The target is a four helix bundle protein from the Patescibacteria group, or possibly one domain of it.

Target sequence: MIYDVTDPDVYNRAVKALKLVYNLEKQIPNSHFKLRVQLTSAAEGIPAHLAEGFAKRRFVKEWKRFLEIAMGSSDEVITHARVIEILAAHAQYIDKALCQKVIDEYKIISKQINKLRNNWIDYNKK

Starting binder: NKKEKNKELFEILSEIIDEAGKVYREGLKKAPGDKKLRKFLRKLLLEIVKLAIRIFVLYIDDDDDNLDKYAPLFFRKIVKALSVR

Predicted structure:
């Protein structure tokens, strides 16, 4: 049995999704700089945690721990994007449709990470 | 041209990740019992990785799905840098 390699699809998706996040970042004014940094830091953390977990995948507990951290970061992106969406209701300089695109994309990312975590089989255990 | 610029960007960032990985592994060799320093060195490497990803995504020409082409290559570089073997 060959290993169930981390499907690079979720890593690739998380990297591609950063385009949406950086487009939203551009619309967040300096008066909300903390929210802006929290959004981008959470989003950037996802591919980094996936890669770190994969590097340690021989230790199933560590791999799954990093998958949980990455999924938590994805859920943080969703939470921050919902706050930004509320701001957009009162500020035309923030695109509500982009907020929704970010939310929808990271919902998919969270589901894919959860599926990867739940379905991982370590055939090297003996 | 656009393809050459994307390749050069990837190569520069890959070299930065490779060198950061080397420094990380050398630091671990010099501090085998220092849990605090080892944790700090890992965190430092991860912040460099996050910054490299940000720069790549911001500056890549994405007209031809170039993120699809290069993202898996970055994954392999990052995994190698974080590996201690």

Every structure here comes from a model, and every effect on binding is predicted from those structures rather than measured.

Q: What happens when the starting binder takes K43S/V79A/L82F?

A: The candidate outperforms it in silico and becomes the running best. In the binder's third helix, V79 touches target A51, F54 and A55, while the smaller A79 meets only A55. Position 82 keeps target E52 but leaves A51. Position 43, in the second helix, has no lasting contact either way. Elsewhere, binder V49 gains target A48, and binder A71 gains a backbone hydrogen bond to target Y11. Trading bulk between 79 and 82 may let the helices settle better, though no single swap can take the credit.

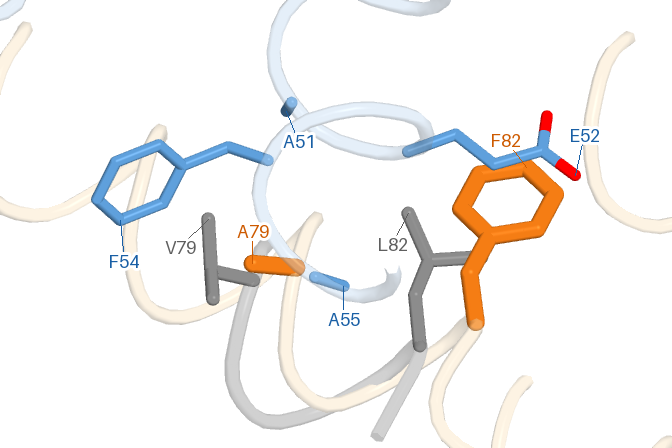
V79A/L82F beside target A51, E52, F54 and A55, with old side chains gray, new ones orange and target residues blue. Here and below, any dashes link polar atoms that lie close in one sampled model; the description keeps to bonds found in a majority of the models.

Q: How does the running best respond to K50F/F75L/I78V?

A: Computed binding goes down sharply. In the second helix, F50 lies against target S41, E44, G45 and A48 but cannot make lysine's hydrogen bond to S41. In the third, L75 keeps target Y11, A51 and F54 while losing P8, and V78 still meets A51. The missing hydrogen bond and the smaller side chain at 75 are both plausible costs.

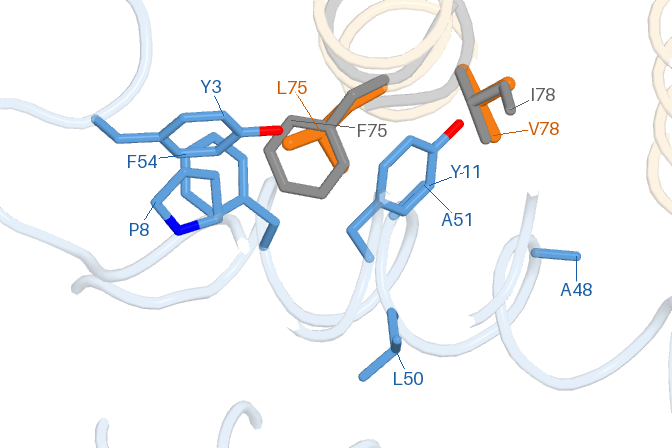
F75L/I78V near target Y11, A51 and F54.

Q: What about K50N/A71P/F82M?

A: This candidate scores far below the running best. The short N50 loses the bond to target S41 and only grazes E44 and A48. P71 touches target N12 and V15 but gives up the backbone bond to Y11, and proline may strain the helix. M82 keeps target E52.

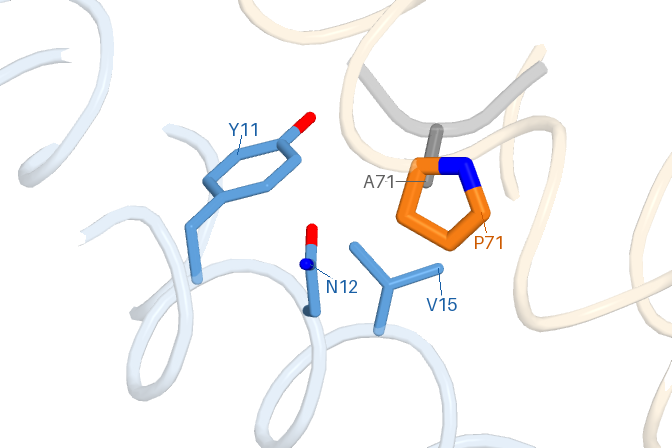
A71P beside target Y11, N12 and V15.

Q: Where does R42H/L67F/F74L lead?

A: The candidate is predicted to bind more tightly, and these swaps are carried forward in the new running best. H42 replaces arginine's salt bridge to target E52 with a hydrogen bond and removes a positive charge near target K56. Early in the third helix, L67 touches target K16 and K19, whereas F67 covers N12, V15 and K16. Position 74 only brushes target Y11 in either form. Binder F56 also gains target V15, and loop residue D61 gains K19. Less repulsion and better cover over V15 could both contribute.

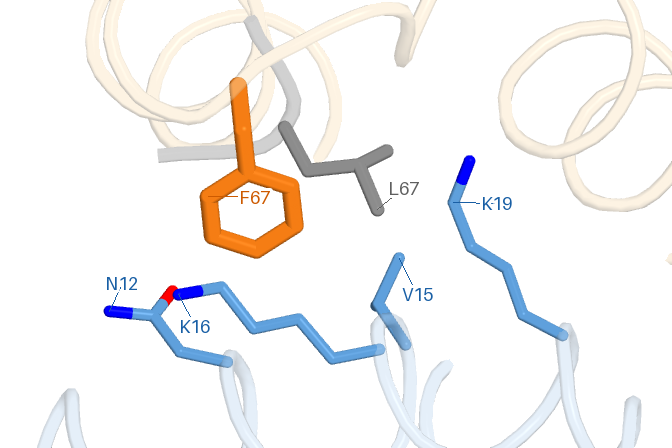
L67F beside target N12, V15, K16 and K19.

Q: What do we expect from L46F/R54T/I78Y?

A: It underperforms in silico by a wide margin. Binder R54, in the second helix, rests on target Y22 and forms salt bridges with E25 and E44. T54 hydrogen bonds to Y22 and E44 but offers that acidic pair no charge, a likely cost. F46 adds target A48 to its contact with H49, and Y78 stays on A51.

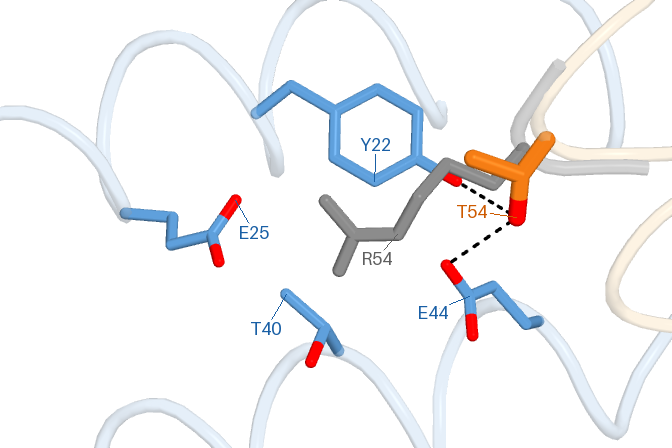
R54T with target Y22, E25, T40 and E44.

Q: How does R54F/F67K/A71W compare?

A: Predicted binding is much weaker. F54 keeps target Y22 without either salt bridge. K67 has no stable partner, and the large W71 now covers target N12, V15 and K16, the patch F67 occupies in the running best. Supplying a ring from another position evidently does not make up for the losses.

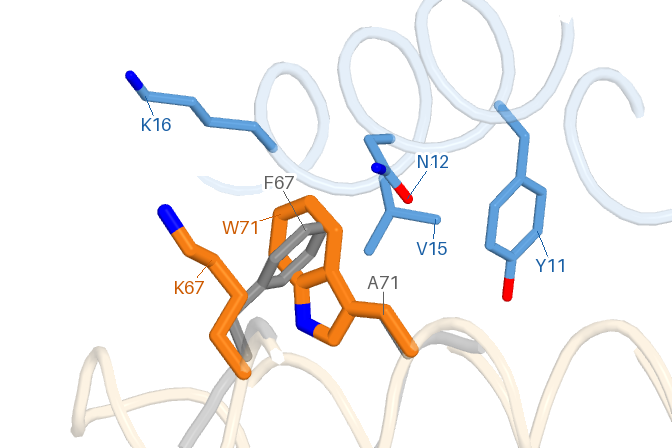
A71W/F67K near target Y11, N12, V15 and K16.

Q: What does I53L/V57Y/F82R do?

A: The candidate scores far below the running best, and the model cannot place it reliably, so its contacts are unknown. In the running best, binder I53 meets target P47 and A48, V57 nestles against L18, K19 and Y22, and F82 lies on E52. Tyrosine may be too large for the site at 57, but that is conjecture.

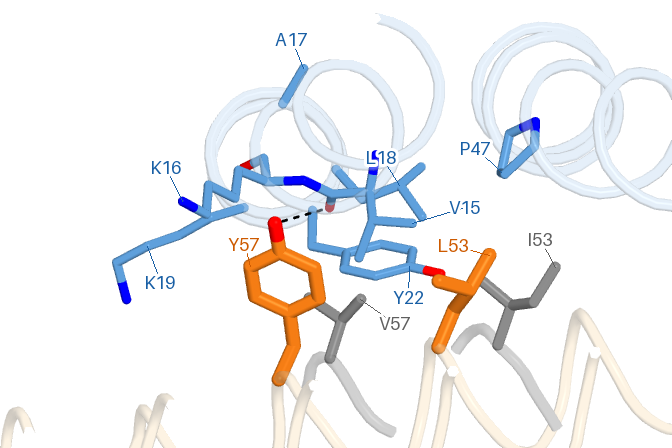
V57Y/I53L near target L18, K19, Y22 and P47.

Q: And L46H/V57P/F67R?

A: Computed binding falls steeply. P57 loses valine's hold on target L18, K19 and Y22 and may distort the second helix. R67 gives up the ring's contacts and brings a positive charge near target K16, which should repel it. H46 keeps target H49 and adds A48.

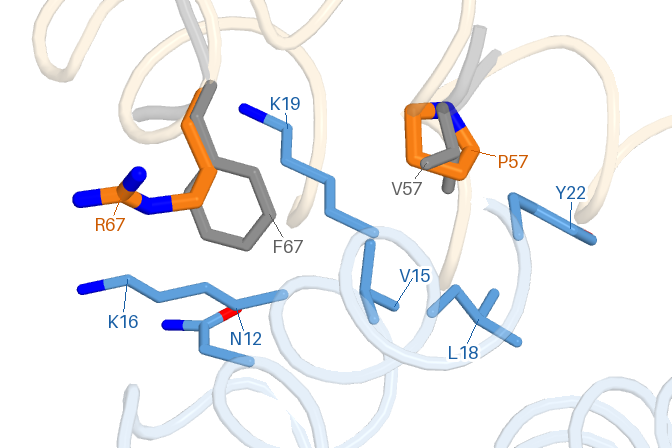
F67R/V57P near target V15, K16, L18, K19 and Y22.

Q: What follows from F75M/A79V/F82L, which returns 79 and 82 to their starting residues?

A: It is predicted to bind far more weakly. V79 and L82 recover their original contacts around target A51. M75 keeps target Y11 and F54 but loses T6, A51 and the backbone bond to Y11. A flexible chain probably fills this largely nonpolar site less well than a flat ring, although the reversions may share the cost.

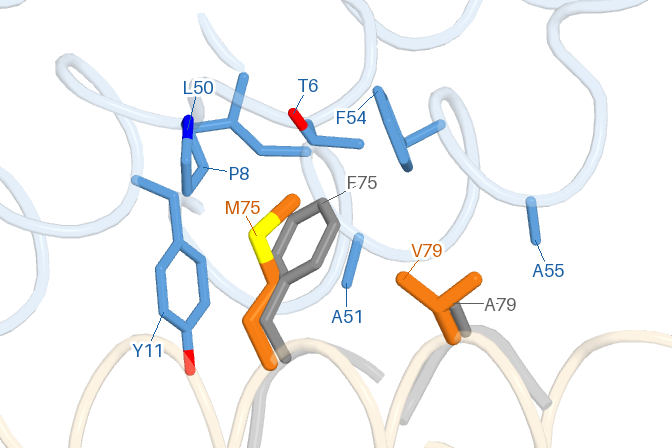
F75M/A79V near target Y11, A51, F54 and A55.

Q: How does R54L/L74K/F75N fare?

A: It falls far below the running best in silico, with no trustworthy placement on the target. The new contacts cannot be read. Chemically, L54 cannot form arginine's salt bridges, N75 puts a small polar group where a ring meets target Y11 and F54, and K74 adds charge at the edge of the interface.

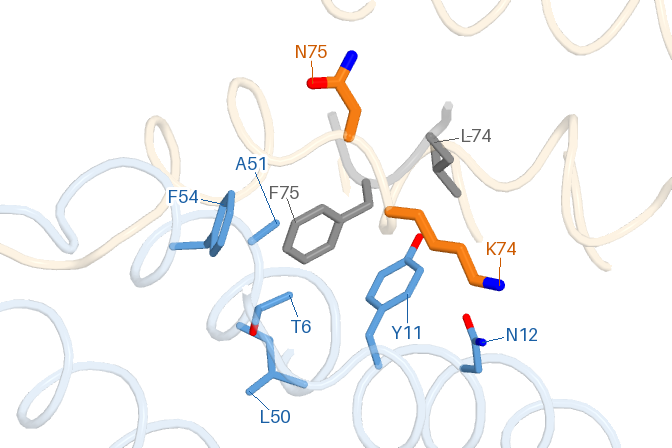
F75N/L74K near target Y11, A51 and F54, with the variant laid onto the earlier design's pose.

Q: What is the effect of L46F/I53M/F82T?

A: Computed binding goes down. F46 reaches target G45 and A48 as well as H49, M53 keeps P47 and trades A48 for V15 and L18, and T82 stays on E52. Meanwhile binder K50 loses its bond to the backbone of target S41, and binder F75 loses target T6. The longer reach may nudge other side chains out of place, but the contacts give no clear cause.

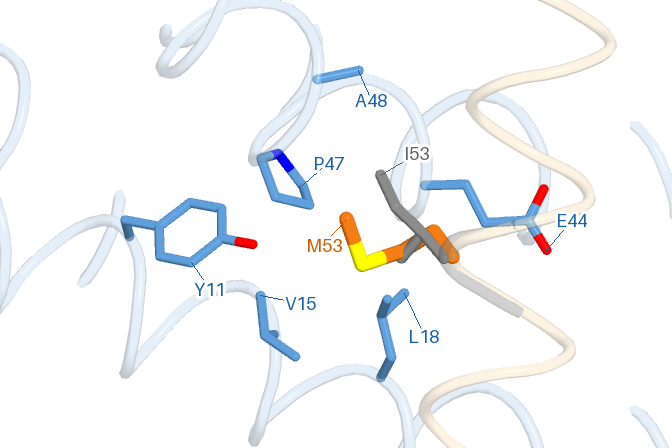
I53M near target V15, L18, P47 and A48.

Q: What should we make of K50E/A71G/F75N?

A: The candidate underperforms heavily in silico. E50 loses the hydrogen bonds to target S41 and sets a negative charge beside E44. G71 drops the backbone bond to target Y11, and glycine tends to loosen a helix. N75 retains only Y11 of the ring's partners. Any of these could hurt.

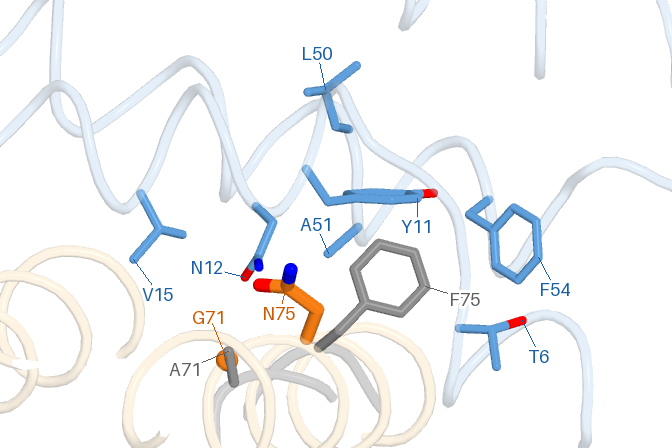
F75N/A71G near target Y11, N12, A51 and F54.

Q: Where does R54N/F67M/F82Y land?

A: It scores below the running best. N54 touches target Y22 and hydrogen bonds to it and to E44, but the salt bridges are gone. M67 keeps target V15 and K16 without N12, and Y82 stays on E52. The drop is milder than in the candidate with T54, which has the same hydrogen-bond partners, so those bonds alone do not explain its size.

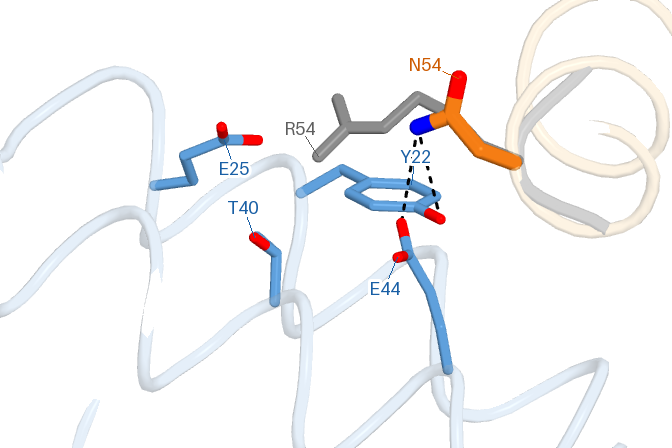
R54N with target Y22, E25, T40 and E44.

Q: What happens with F56L/F67M/F75P?

A: Binding is predicted to be much weaker. L56 now only skims target V15, M67 skims V15 and K16, and P75 holds only Y11. Removing these rings probably leaves the target's nonpolar surface poorly covered, and a proline within the third helix may add to the damage.

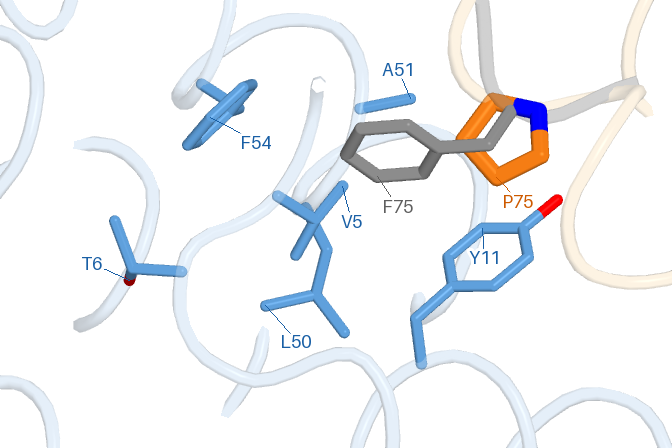
F75P near target T6, Y11, A51 and F54.

Q: How about V49M/V57W/F67E?

A: Computed binding drops a long way. M49 loses target A48, and E67 finds no lasting partner, even with target K16 nearby. W57 touches the same target L18, K19 and Y22 as valine, but binder F56 and L58 lose V15 and Y22 respectively. The large ring may be crowding its neighbors away.

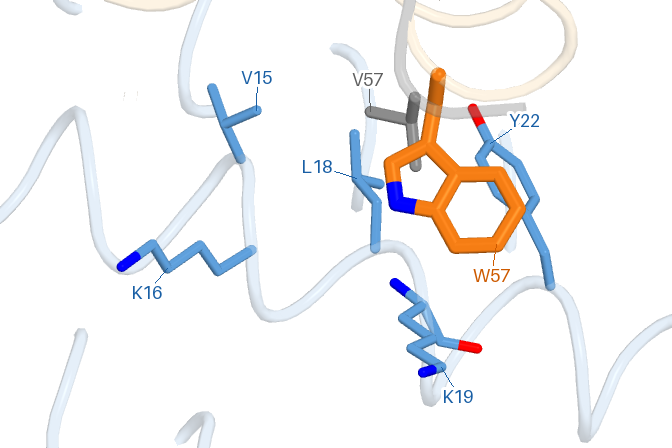
V57W near target V15, L18, K19 and Y22.

Q: What does R54L/D61M/L74W bring?

A: This candidate scores well below the running best, a large loss. L54 stays against target Y22 but cannot pair with E25 or E44. In the loop, M61 keeps the backbone bond to target K19 and touches V15, while W74 still only brushes Y11. The missing salt bridges are the likeliest cause.

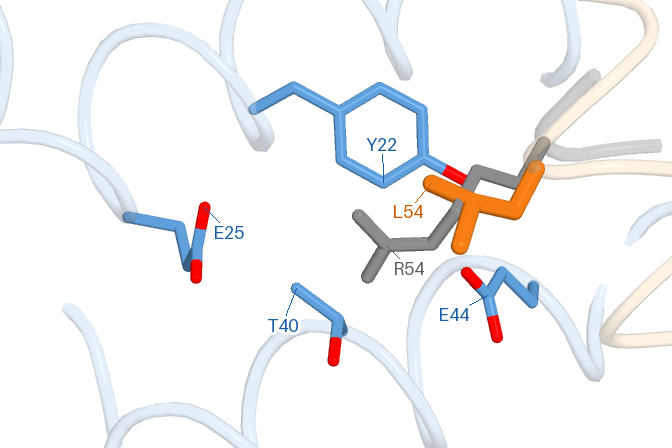
R54L with target Y22, E25, T40 and E44.

Q: What of R54Y/A71V/L74A?

A: It is predicted to bind much more weakly. Y54 keeps only target Y22. V71 retains the backbone bond to target Y11 and adds contact with N12 and V15, and A74 remains peripheral. Once more, extra nonpolar contact seems unable to repay the loss of charge at 54.

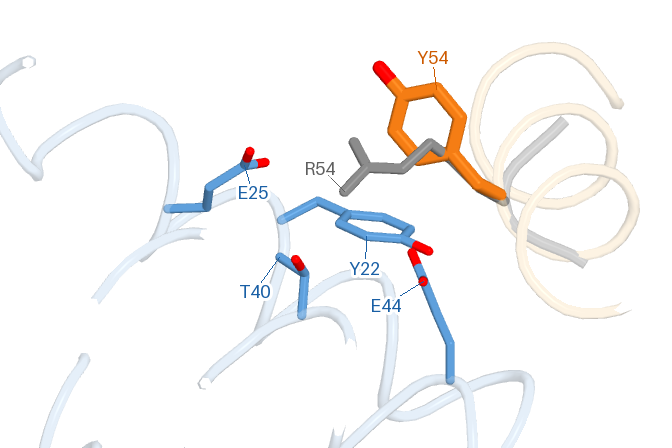
R54Y with target Y22, E25, T40 and E44.

Q: How does L58G/D61H/L74F perform?

A: It underperforms in silico. G58 gives up leucine's contact with target Y22 and may loosen the end of the second helix, where binder V57 also loses target K19. H61 preserves aspartate's contacts with K19, and F74 stays at the margin. The glycine is the most natural suspect.

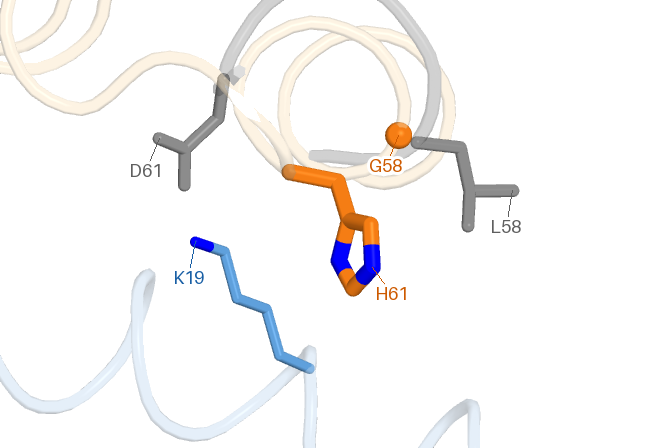
D61H/L58G near target K19, with the old binder laid onto the new pose.

Q: What comes of L28V/P32K/N66D?

A: Computed binding is essentially unchanged, and the running best stays. These positions, in the first helix, a loop and the third helix, have no lasting target contact before or after. Binder D62 and D68 gain salt bridges to target K19 and K16, while binder D61 leaves K19 and F67 leaves N12, suggesting that contacts along this edge are interchangeable.

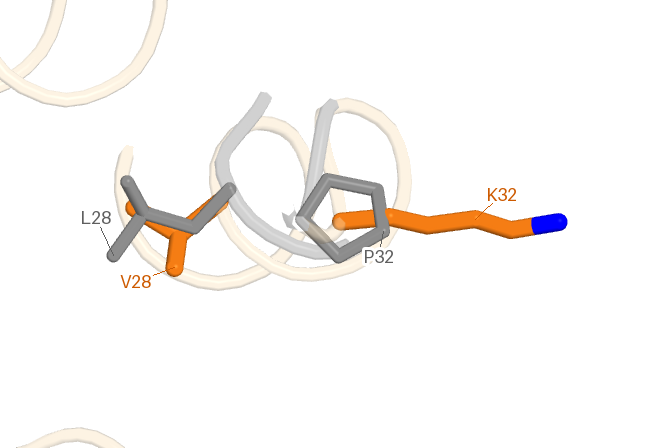
L28V/P32K, with no target residue close enough to be drawn.

The best design overall carries K43S/V79A/L82F and R42H/L67F/F74L, and it outperforms the starting binder in silico with a confidently modelled interface.

Final binder: NKKEKNKELFEILSEIIDEAGKVYREGLKKAPGDKKLRKFLHSLLLEIVKLAIRIFVLYIDDDDDNFDKYAPLLFRKIAKAFSVR

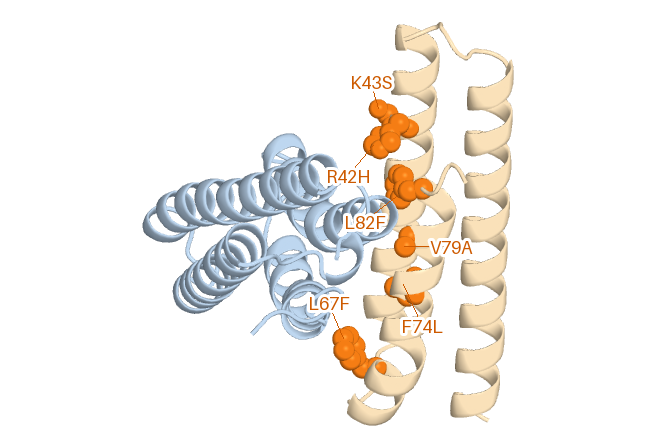
The whole final complex, with the target pale blue, the binder pale orange and side chains that differ from the start as orange spheres.

So what does this target want from a binder? Because the swaps come in groups, each preference is an inference. The predictions favor long, positive side chains on the second helix: R54 to bridge target E25 and E44 while resting on Y22, and K50 to hydrogen bond to S41 beside E44. Around them, they favor moderate nonpolar residues, with binder V49 and I53 by target A48 and P47, and binder V57 and L58 by target Y22.

They also favor aromatic rings, with binder F75 among target Y11, A51 and F54, and binder F56 and F67 over target V15. Small alanines at 71 and 79 suit the best design, as do binder H42 and F82 against target E52.

The predictions count against removing the positive charge at 50 or 54, placing a charge at 67, giving up the ring at 75, forcing a large ring into 57, and putting proline or glycine in the contacting helices. Reaching more target residues is no gain in itself if those anchors are lost.